# Fitting a minibinder to a terminase small subunit

Look first at a threonine, a small polar residue on a helical face otherwise rich in alanine, leucine, methionine and valine. It belongs to our target, the terminase small subunit from Microbacteriaceae, and acidic residues lie toward both ends of that face.

Here is the target: MVARSVSVAAREGTTRELLEATRDRIAQAVEDEKTPARDLAALTKRLMETVREIEAIDAREAEAGNGEEVADGKFSAEAV

And here is our starting minibinder, with two helices and 65 residues: PTEDEIDREVLLAIIEELRKIFKKYKSEYEKSGGSSSKDKKKPIKSMIKFIAYLIKILEKRLKKL

Every structure we discuss, and every verdict on whether a swap helps, hurts or changes nothing, is computed rather than measured. Each round alters the best binder so far, which we call the parent sequence.

## The hydrophobic face and its borders

Round one combines S35A and P43V. The binder's loop residue S35 has no lasting target contact, while P43, in helix 2, grazes target E55. Under these swaps, the interface is predicted to become neither stronger nor weaker, so we keep neither. V43 rests against target E55 and D58, but a greasy group probably gains little beside carboxylates.

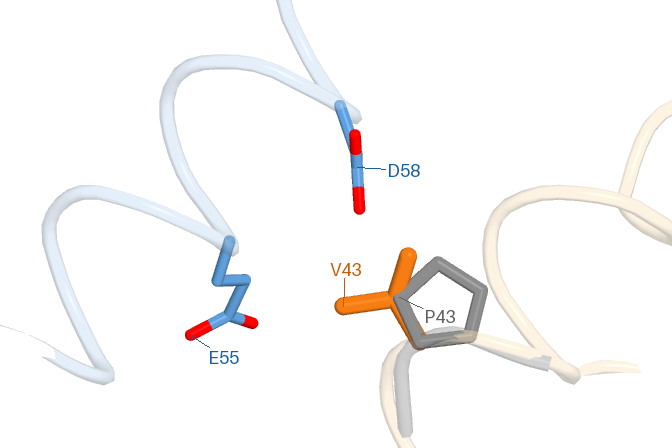
P43V near target E55 and D58, with the old binder overlaid on the new pose, the old side chain gray, the new orange and target residues blue. Only one of the repeated predictions is pictured each time, with dashes for its possible hydrogen bonds; the text counts only contacts that most of the models share.

Round two tries F50M in helix 2, where phenylalanine lies against target L47, M48 and V51. With this swap, we expect the parent sequence to be outperformed, and M50 carries forward. Methionine touches target L47, while binder Y25 gains a hydrogen bond to target R52. Perhaps losing the rigid ring lets the helices settle differently.

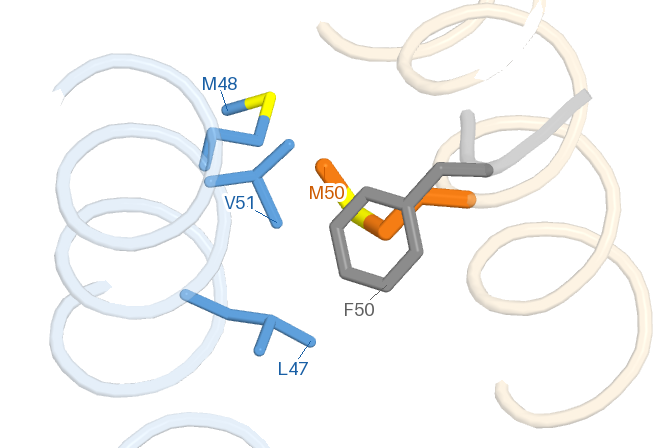
F50M beside target L47, M48 and V51.

Round three makes L18F in helix 1, replacing a leucine that touches target M48. Of the two designs, the better predicted binder is the parent sequence. F18 reaches target T44 and L47, but the binder's Y25, M47 and L54 lose contacts, suggesting that the ring displaces its neighbours.

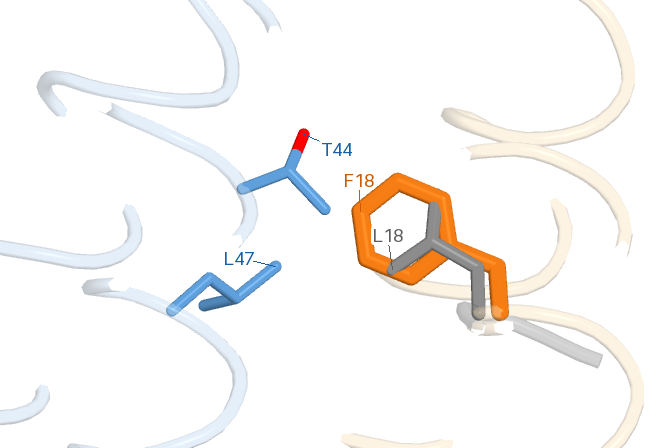
L18F beside target T44 and L47, with the old binder overlaid on the new pose.

Round four pairs V10A in helix 1 with L58Y in helix 2, where the old residues touch target A37 and L40, respectively. The computed effect on binding is strongly positive, and both swaps stay. A10 still meets A37, while Y58 covers target V30 and L40 and hydrogen-bonds to T44, our threonine. Tyrosine seems to suit this mixed surface, though we cannot separate the two swaps.

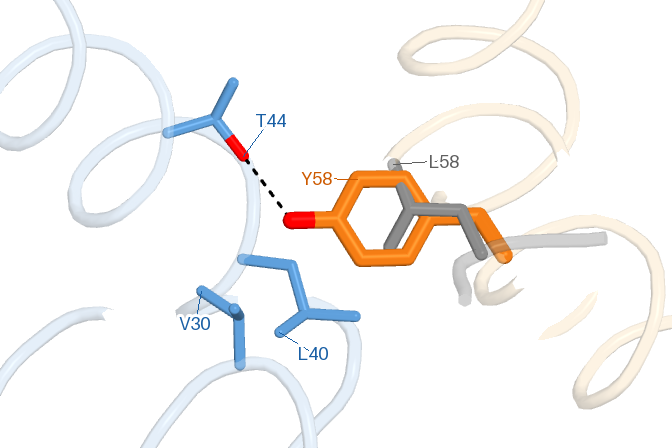
L58Y among target V30, L40 and T44.

Round five brings I14L, S46A and M50L. I14 touches target L40 and A41, S46 brushes target E55, and M50 now spans target L47, M48 and V51. The modelled interface becomes stronger, and we keep all three. L14 adds target T44, A46 settles against E55, and L50 holds the same partners. Binder K42 also gains salt bridges to target E55 and D58. A closer overall fit is plausible, but no single swap can claim it.

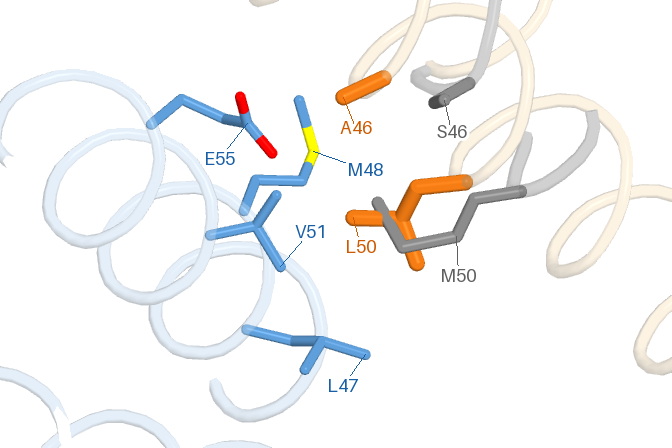
M50L and S46A beside target L47, M48, V51 and E55.

## The acidic flanks

Round six tests D39A, at a helix 2 aspartate that only skims target A62. The variant is expected to match the parent sequence, which stays. A39 makes no stable contact, so this position probably contributes little.

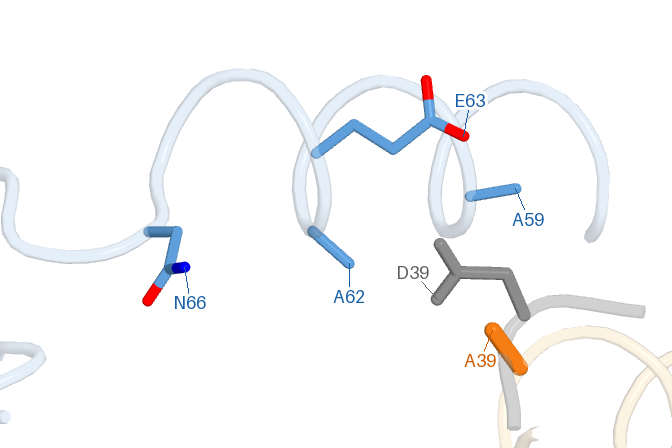
D39A near target A59, A62, E63 and N66.

Round seven combines K42R, P43I and I57L. K42 bridges target E55 and D58, P43 touches E55, and I57 meets target V30 and E31. Neither design is the clearly better predicted binder, so nothing carries forward. R42 only grazes those acids, I43 adds target A56, and L57 keeps its partners. Retaining a positive charge may soften the loss of the salt bridges.

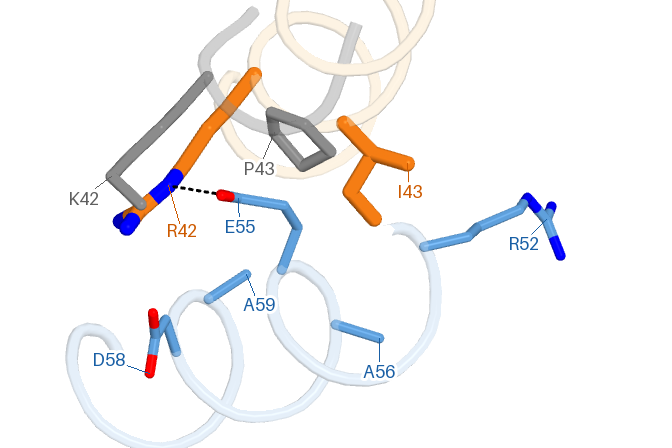
K42R and P43I near target R52, E55, A56, D58 and A59.

Round eight makes D7F, L18N and R61P. D7 touches target A37, and L18 now touches target T44. R61 hydrogen-bonds to the target backbone at E33 and T35 and leans on L40. The predicted effect on binding is strongly negative, and we discard the set. No reliable bound arrangement emerges, so contacts cannot explain this. Proline may disrupt helix 2 and cannot replace arginine's hydrogen bonds, but the other swaps could also contribute.

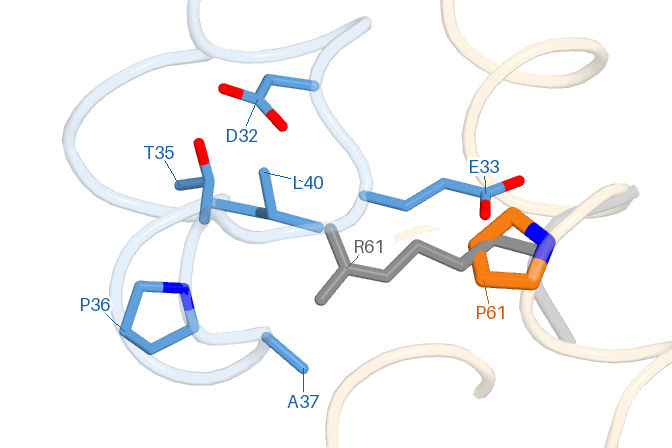
R61P, with the variant overlaid on the earlier pose, near target D32, E33, T35 and L40.

Round nine isolates I57L, opposite target V30 and E31. The computed interface is about as strong as before, so I57 stays. Leucine touches the same pair, suggesting that either shape fits.

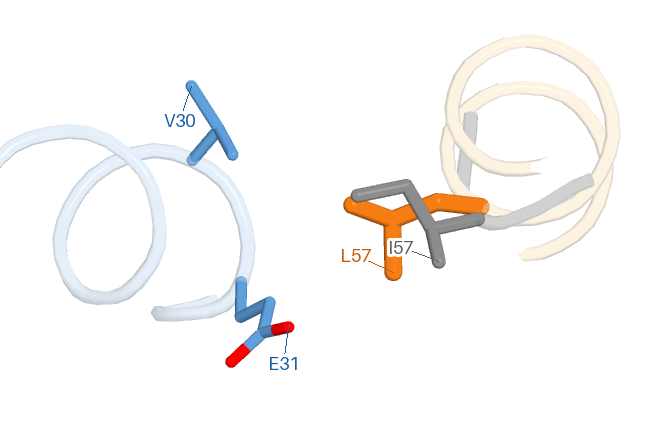
I57L beside target V30 and E31.

Round ten repeats I57L and adds K42H, replacing the lysine that bridges target E55 and D58. If these swaps go ahead, the parent sequence is predicted to remain the better binder. L57 keeps its partners, while H42 offers only a hydrogen bond to E55. Since I57L alone is neutral, suspicion falls on histidine, which is mostly uncharged at neutral pH.

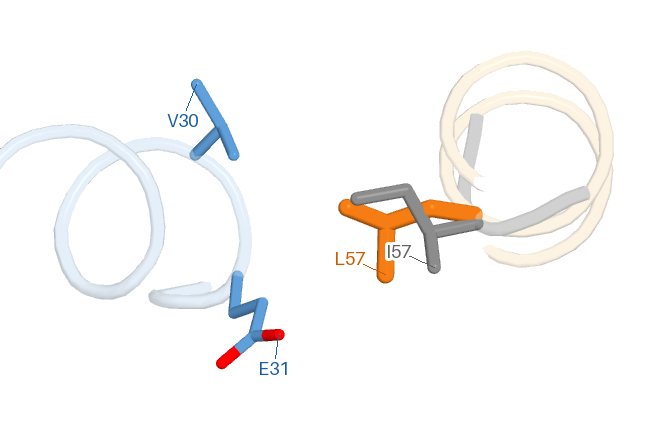
I57L, made alongside K42H, beside target V30 and E31.

Round eleven tries K38F, at a helix 2 position without a persistent target contact. Neither design comes out ahead in predicted binding, and K38 stays. The ring finds no steady partner either, which probably explains the tie.

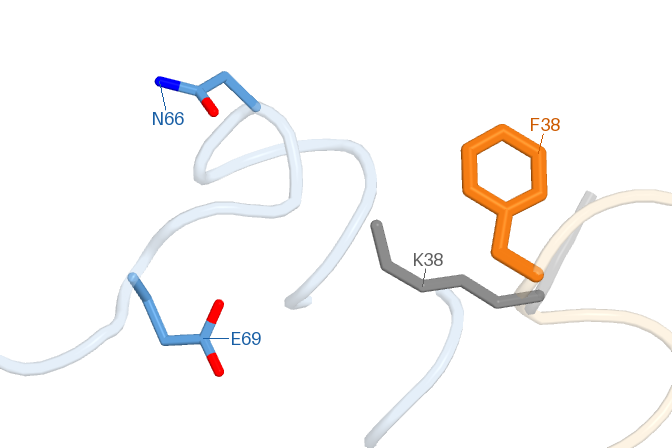
K38F near target N66 and E69.

## Along the target's helices

Round twelve changes two tyrosines with Y53M and Y58W. Y53 hydrogen-bonds to target E31, while Y58 bonds to target T44 and covers V30 and L40. The modelled effect on binding is sharply negative, and both tyrosines stay. The variant cannot be placed with confidence. Losing both hydroxyls may matter, as may tryptophan's bulk, but we cannot apportion blame.

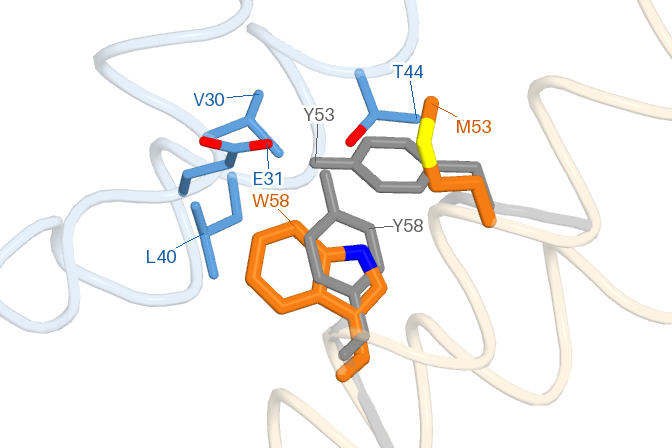
Y58W and Y53M with target V30, E31, L40 and T44.

Round thirteen introduces L50E, Y53N and L54Q. L50 spans target L47, M48 and V51, Y53 bonds to target E31, and L54 touches target L47. The predicted interface becomes much weaker, so we drop all three. E50 retains only V51, N53 loses steady contact, and Q54 still meets L47. Polar groups probably pay heavily for shedding water against this greasy patch.

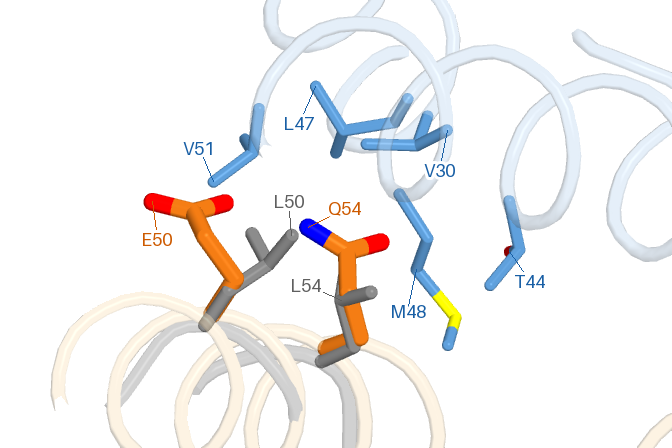
L50E and L54Q near target V30, T44, L47, M48 and V51.

Round fourteen makes L14F, A46T and M47I. L14 touches target L40, A41 and T44, A46 touches target E55, and M47 meets target M48, V51 and R52. We expect the parent sequence to remain by far the better binder. F14 keeps its partners and T46 gains a hydrogen bond to E55, but I47 loses M48 and binder K42 loses its bridge to E55. Added bulk and branching may spoil the fit despite the new bond.

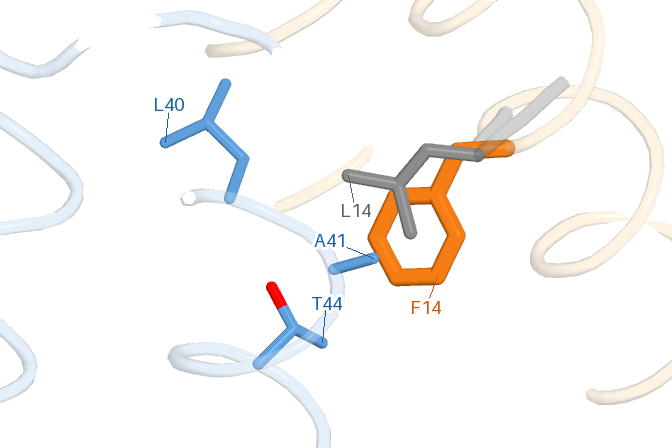
L14F beside target L40, A41 and T44.

Round fifteen pairs K42H with L50M, changing the lysine at target E55 and D58 and the leucine over target L47, M48 and V51. Of the two designs, the parent sequence is computed to bind better. M50 keeps those partners, while H42 has no steady contact. Lost charge is again a likely cause, although methionine may contribute.

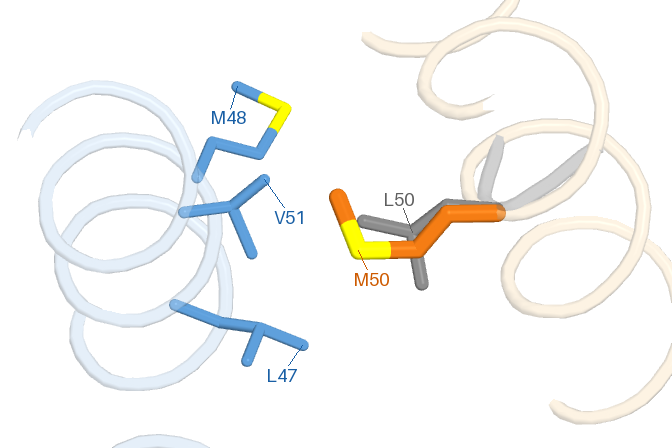
L50M beside target L47, M48 and V51, with the old binder overlaid on the new pose.

Round sixteen combines A10V, P43N and K64R. A10 touches target A37, P43 touches target E55, and K64 forms a salt bridge with target E33. The predicted effect on binding is neutral, and the parent sequence stands. Each new residue keeps its predecessor's partner, which may explain the tie, even though binder K42 loses its bridge to E55.

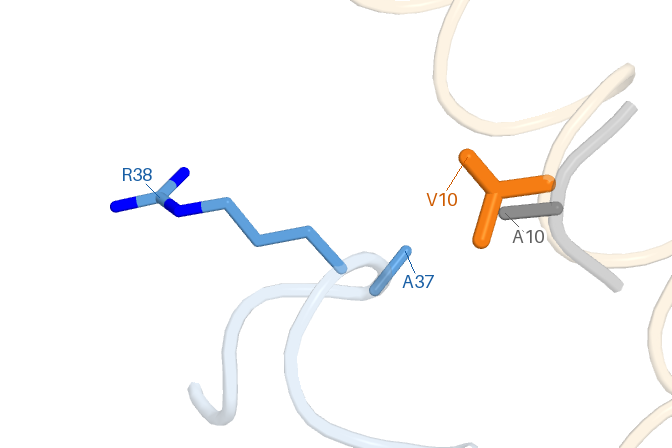
A10V beside target A37 and R38.

## The whole interface

Our best design carries V10A, I14L, S46A, F50L and L58Y, and is predicted to bind far better than the starting one.

Here is its sequence: PTEDEIDREALLALIEELRKIFKKYKSEYEKSGGSSSKDKKKPIKAMIKLIAYLIKIYEKRLKKL

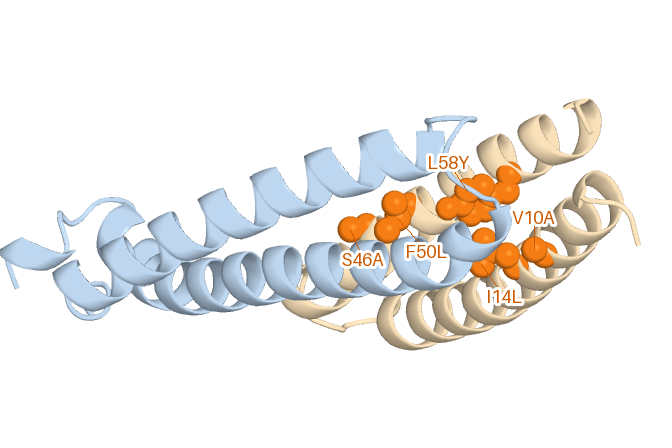
The final complex, with the target pale blue, the binder pale orange and side chains that differ from the start as orange spheres.

So what does this target want? In the middle, the predictions favor nonaromatic, hydrophobic side chains: binder L14 and L18 around target T44, and binder M47, L50 and L54 over target L47, M48 and V51. They also favor the design with tyrosine at binder position 58, combining a ring for packing with a hydroxyl for T44, although that swap is never tested alone.

At the edges, the favored design meets acids with polar partners. It keeps a positive charge at binder position 42 near target E55 and D58, Y53 bonded to target E31, R61 on the target's loop backbone, and a basic residue at binder position 64 for target E33. Binder positions 10, 35, 38, 39, 43 and 57 appear tolerant of the alternatives tried.

The predictions argue against phenylalanine at binder positions 18 and 50 and histidine at 42. Less certainly, because these swaps come in groups, they also disfavor polar residues on the hydrophobic face, extra bulk or branching at 14, 46 and 47, proline at 61, and replacing both interface tyrosines.